A glutamate on a strand of arsenate reductase from Bacteroidota lies at the heart of this binding site, where the nanobody binder meets it with a salt bridge, a backbone hydrogen bond and close packing. All structures here are predicted, and every verdict on binding is computed from them, not measured.

Target sequence: MGKTELITIYHNQSCSKSCNALEVLKQSGKTYEVVEYLADVPTIEDLKTIVAKLKCKPHELIRTNEKVYIAQFKGKDLTDEEWIVAMHENPILIQRPILITRDKGIIARTPEALDNFQKS

Starting nanobody: EVQLLESGGGLVQPGGSLRLSCAASGFTFSNRFMSWVRQAPGKGPEWVSGISPDGTTTYYADSVKGRFTISRDNSKNTLYLQMNSLRAEDTAVYYCARLKYQFYPDEFGYRGQGTLVTVSS

The predicted pose of the binder on its target:
Amino acid sequence: MGKTELITIYHNQSCSKSCNALEVLKQSGKTYEVVEYLADVPTIEDLKTIVAKLKCKPHELIRTNEKVYIAQFKGKDLTDEEWIVAMHENPILIQRPILITRDKGIIARTPEALDNFQKS
Amino acid sequence: EVQLLESGGGLVQPGGSLRLSCAASGFTFSNRFMSWVRQAPGKGPEWVSGISPDGTTTYYADSVKGRFTISRDNSKNTLYLQMNSLRAEDTAVYYCARLKYQFYPDEFGYRGQGTLVTVSS
């Protein structure tokens, strides 16, 4: 009986923190899968699920140092749904890595965050 | 667009064997955890088996352990289920699935049209 929870990592191989998190998952023995979200772009529904699991506002997931953010979004007062659409259309905006299970999610940018996620 | 196409179902006698195949497209197959789910007439869906992205770890429902073998060929974007020692209670439509939550087949994800397996004398 598969009672093991599946961990989905939203991954960017150009990001060192994302690569570190993936390597930790590979060595952990835990069940995981990978979404390279720049190639396999999350759907609107996927992004709504991600935001719900992270327990954050969509705008908190936005990488504001990106050129597309500065050029098209900076200073604008978008709704939650509009931010979801922005990330769907511009996946480079999505903060990473993101680890998601059925019950929870984190942005795993530190070893401590990753360790705490795996212990729960 | 995600597409999953199952094949290999049919009529077989108890104790017989079948091999199911599933052709996948529209996503990076080798990165995803894949599952087989079955649904018997008048019943809810039942998770049957799962396999890790690289194919090294396999998972089975207790009802099929020792009789079924899941495998994948990432070079062909294909998922397989070898079913041996089939029983009447294995009769169901079998779905290749990329589940949203791998062990909860009643929550939405992607699955194909299914292939019917009938185990009958």

Numbering is sequential along each chain and follows no antibody scheme. Each candidate makes one substitution in the parent sequence, the best design so far.

## Candidate 1: K100->R

The binder's K100, in CDR3, grazes target E45 and T49. As a result of K100->R, predicted affinity is essentially neither gained nor lost. Arginine only brushes target D46 and T49, so both cations are probably peripheral. The parent keeps lysine.

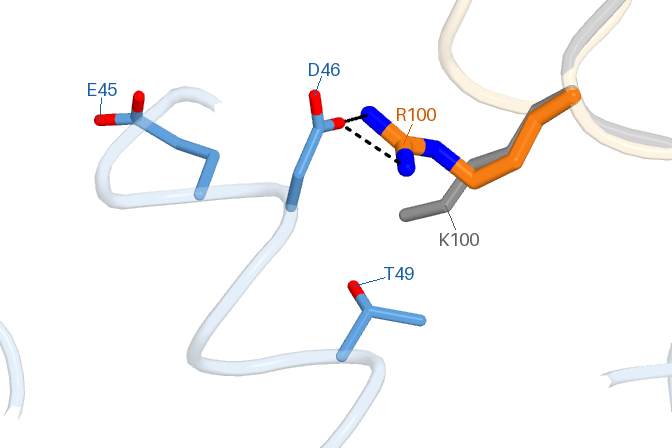
K100->R near target E45, D46 and T49, with the old side chain gray, the new one orange and target residues blue. Dashes in these pictures mark polar contacts in a single prediction; the text counts only contacts that most of the models share.

## Candidate 2: T28->Y

In CDR1, T28 hydrogen-bonds to target D40. When introduced into this binder, T28->Y severely impairs predicted binding. The variant cannot be placed reliably on the target. Tyrosine also has a hydroxyl, but probably holds it too far out to replace threonine's, and T28 stays.

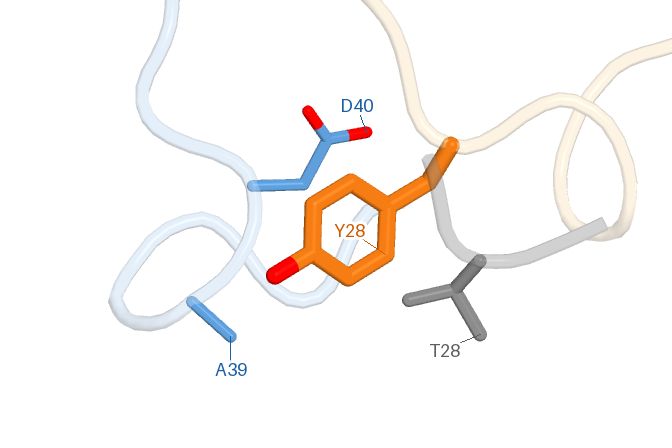
T28->Y with target A39 and D40.

## Candidate 3: Y104->L

Y104 of CDR3 has no consistent target contact at this stage. Modelled binding after Y104->L is on par with that of the parent sequence. Leucine just skims target R102, suggesting that little is given up or added. Tyrosine is retained.

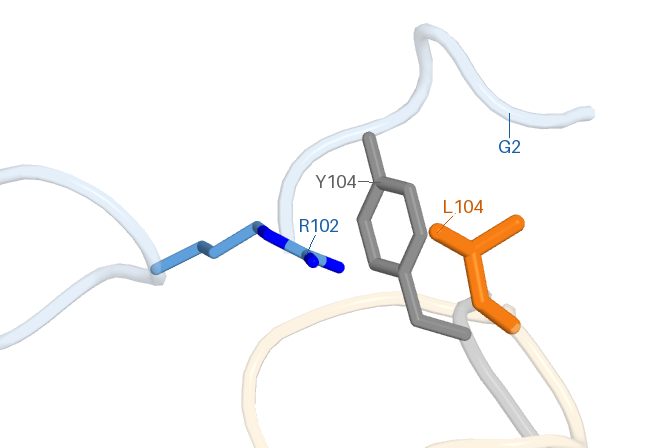
Y104->L with target G2 and R102.

## Candidate 4: Y101->R

Y101, also in CDR3, rests against target K53, T101 and R102. The Y101->R variant shows greatly reduced predicted binding and is dropped. No dependable arrangement of the complex emerges. A ring can lie along lysine and arginine side chains, whereas another positive charge is plausibly repelled by them.

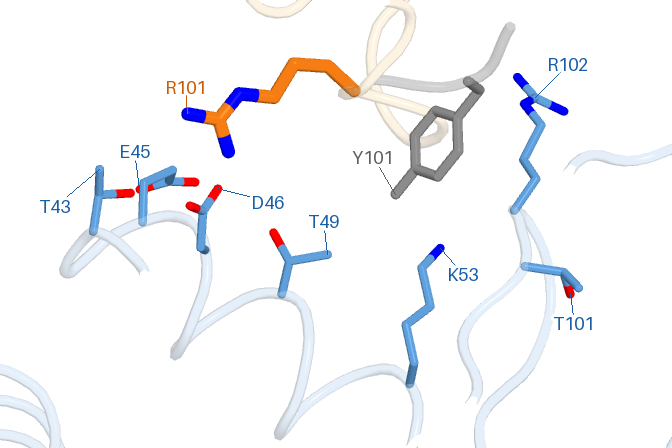
Y101->R laid onto the parent's pose, with target T43, E45, D46, T49, K53, T101 and R102.

## Candidate 5: N31->F

N31 in CDR1 lies against target V34, shares a backbone-to-backbone hydrogen bond with it, and also hydrogen-bonds to target E36. With N31->F installed, the nanobody is expected to be a far inferior binder. Its position on the target becomes uncertain. Phenylalanine's side chain cannot hydrogen-bond, and its bulk may push the backbones apart. Asparagine remains.

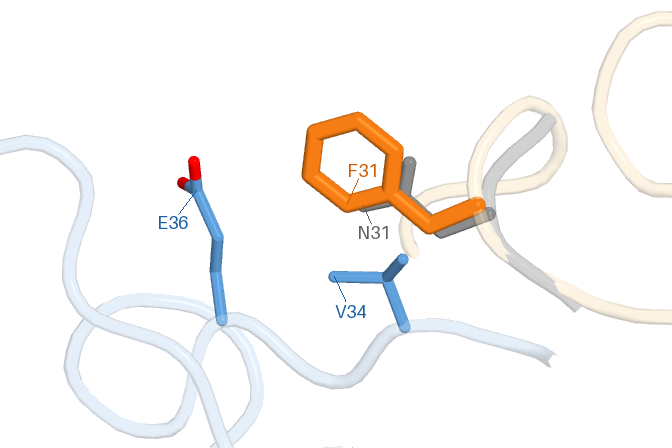
N31->F with target V34 and E36.

## Candidate 6: R32->G

R32 of CDR1 lies along target E33, the central glutamate, and forms a salt bridge with it. As a result of R32->G, much predicted affinity is lost, so arginine stays. The variant has no trustworthy bound position, probably because glycine removes both charge and contact surface while loosening the loop.

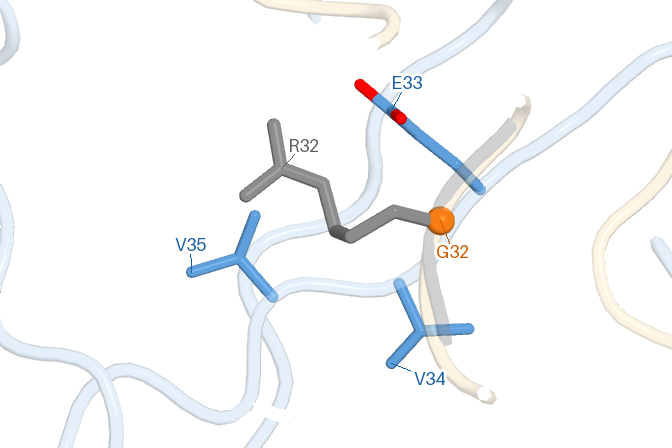
R32->G laid onto the parent's pose, with target E33, V34 and V35.

## Candidate 7: Q102->F

The binder's Q102, in CDR3, makes glancing contact with target T4 and L6. Introducing Q102->F sharply impairs computed binding, and the parent is unchanged. The complex is too uncertain to reveal new contacts, but a large, rigid ring may not fit here.

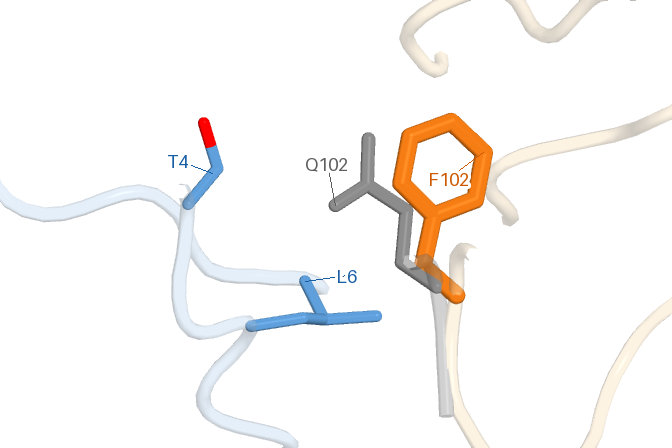
Q102->F with target T4 and L6.

## Candidate 8: F103->Y

F103 in CDR3 leans on target T4. Predicted binding after F103->Y is better than that of the parent sequence. Tyrosine settles against target M1 and K3, and its hydroxyl may suit this largely polar N-terminal stretch better than a bare ring does. The substitution is carried forward.

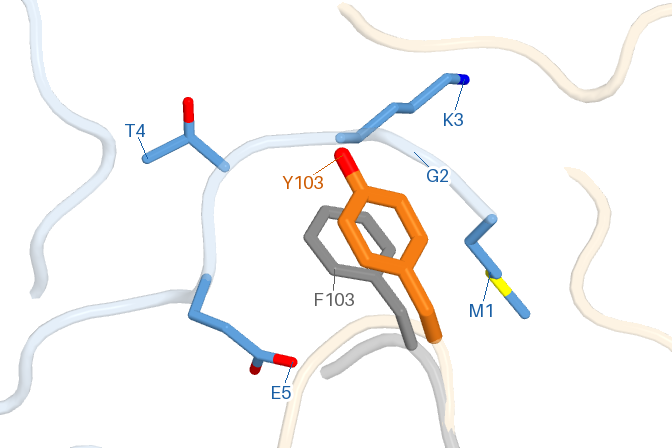
F103->Y with target M1, G2, K3, T4 and E5.

## Candidate 9: Q102->L

In the new parent, the binder's Q102 sits against target L6. The Q102->L variant shows improved binding in the prediction and becomes the parent sequence. Leucine touches the same target residue, so the likely gain is a better hydrophobic match, without the bulk of phenylalanine. The phenylalanine was tried before Y103 arrived, however, so that comparison is imperfect.

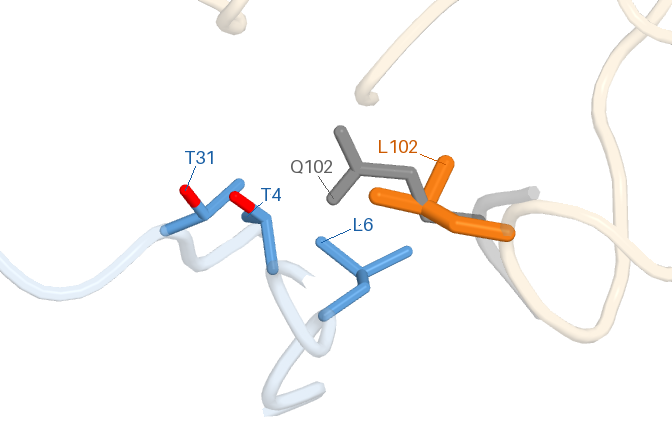
Q102->L with target T4, L6 and T31.

## Candidate 10: P53->I

P53, in CDR2, contacts target E33. With P53->I installed, the nanobody is predicted to be a superior binder. Isoleucine keeps that contact and also reaches target Y32, probably because its branched side chain covers more of the strand. It joins the parent sequence.

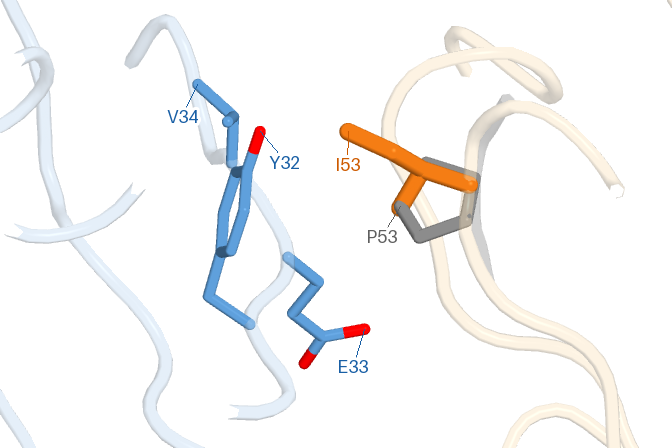
P53->I with target Y32, E33 and V34.

## Candidate 11: R32->H

The binder's R32 still lies against target E33 and pairs with its charge. As a result of R32->H, a large share of modelled affinity is lost. Histidine hydrogen-bonds to the glutamate, but the salt bridge and packing disappear. Shorter and mostly uncharged at neutral pH, it seems unable to stand in for arginine, which is kept.

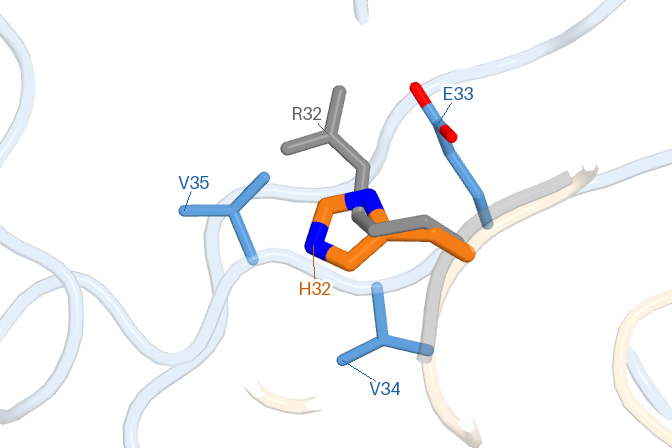
R32->H with target E33, V34 and V35.

## Candidate 12: I53->S

I53 of CDR2 spans target Y32 and E33. When introduced into this binder, I53->S impairs predicted binding. Serine makes no lasting target contact. Together with the proline result, this suggests that the position rewards nonpolar reach, and isoleucine stays.

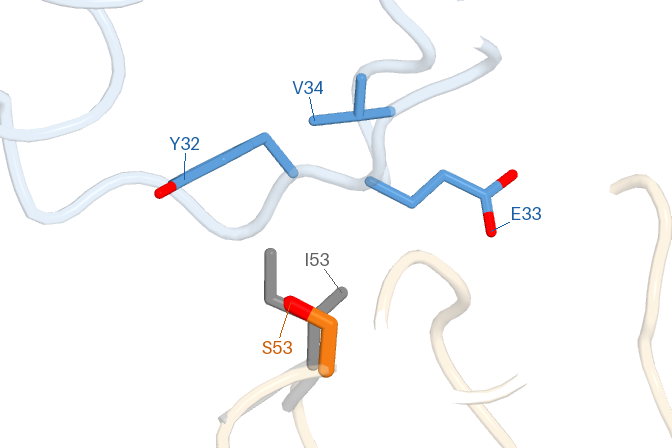
I53->S with target Y32, E33 and V34.

## Candidate 13: Y103->N

The binder's Y103 now rests on target K3 and T4, hydrogen-bonding to both the backbone and side chain of T4. Computed binding after Y103->N is about level with that of the parent, which keeps tyrosine.

Asparagine hydrogen-bonds to the backbone of target G2 and T4. Binder W47 and L102 gain contact with target M1, while binder Y59 loses contact with target T4. A ring thus appears dispensable if the side chain can hydrogen-bond to this segment.

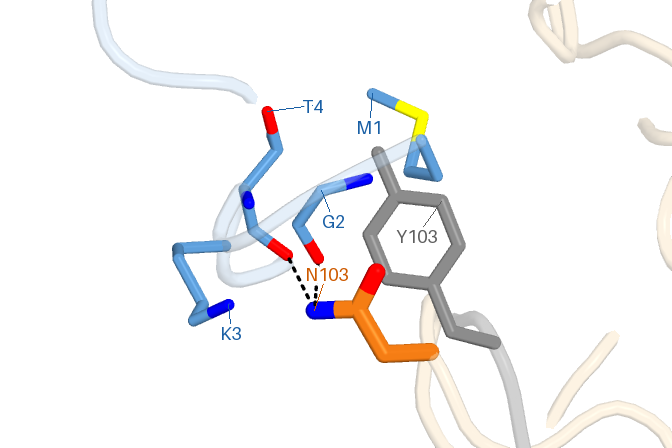
Y103->N with target M1, G2, K3 and T4.

## Candidate 14: Y59->T

Y59 in CDR2 presses against target T4 and hydrogen-bonds to target T31. The Y59->T variant shows reduced predicted binding and is set aside. Threonine has no persistent partner on the target, presumably because it is too short to deliver its hydroxyl across the gap.

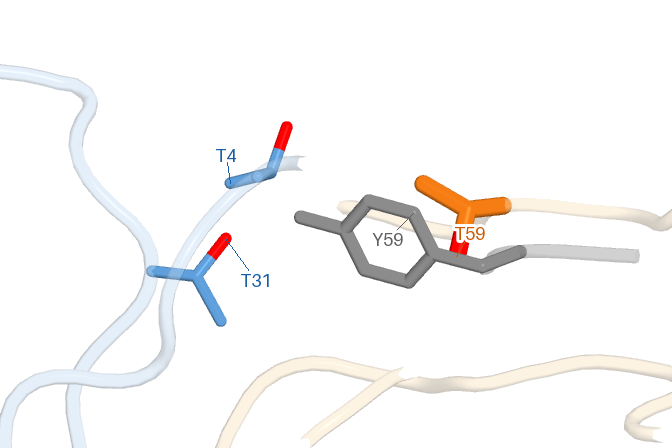
Y59->T with target T4 and T31.

## Candidate 15: Y104->D

In the current parent, Y104 of CDR3 hydrogen-bonds to target K3 and lies against target R102. With Y104->D installed, the nanobody is expected to be an inferior binder, so tyrosine stays.

Aspartate forms a salt bridge with target R102, but binder E107 loses its own bridge to that arginine, and binder Y101 loses contact with target T101. The new charge seems to displace an existing partner while giving up tyrosine's contacts. Leucine may have been tolerated earlier because it is neutral and those contacts had not yet formed.

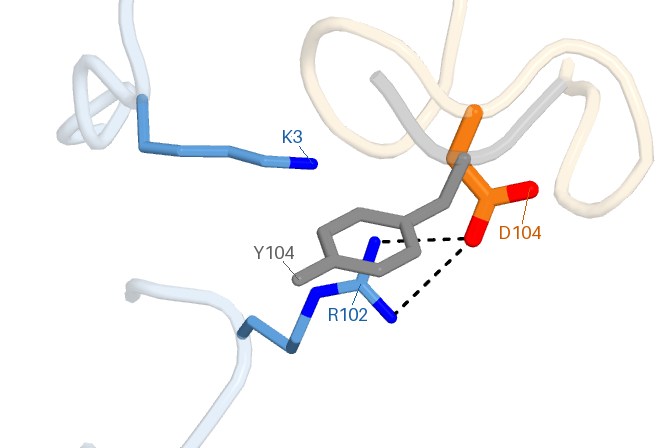
Y104->D with target K3 and R102.

## The resulting design

The best design combines P53->I, Q102->L and F103->Y. It is predicted to bind far better than the starting nanobody, and its interface is modelled with confidence.

Final sequence: EVQLLESGGGLVQPGGSLRLSCAASGFTFSNRFMSWVRQAPGKGPEWVSGISIDGTTTYYADSVKGRFTISRDNSKNTLYLQMNSLRAEDTAVYYCARLKYLYYPDEFGYRGQGTLVTVSS

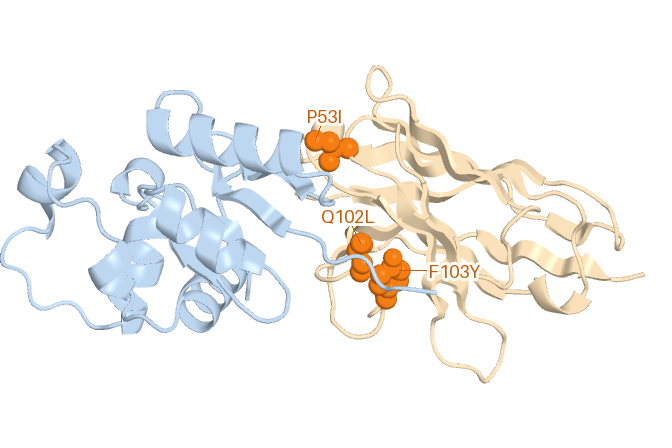
The whole final complex, with the target pale blue, the binder pale orange and the side chains that differ from the start as orange spheres.

## What this target wants

Along the target's strand and nearby D40, the predictions favor an intact CDR1: arginine at binder position 32 to pair with target E33, and compact hydrogen-bonding residues at 28 and 31. The binder's F33 also contacts this region but is untested. In CDR2, they favor a branched hydrophobic residue at 53 and tyrosine's reach at 59.

In CDR3, they favor tyrosine at 101 against the target's basic patch, leucine at 102 beside target L6, and a hydrogen-bonding side chain at 103 facing the target's N-terminus. Binder Y104 and E107 together hold target R102.

The changes they disfavor in the binder are bulky rings at 28, 31 or 102, loss of arginine at 32, short polar residues at 53 or 59, a positive charge at 101, and an acid at 104 that may compete for an existing salt bridge.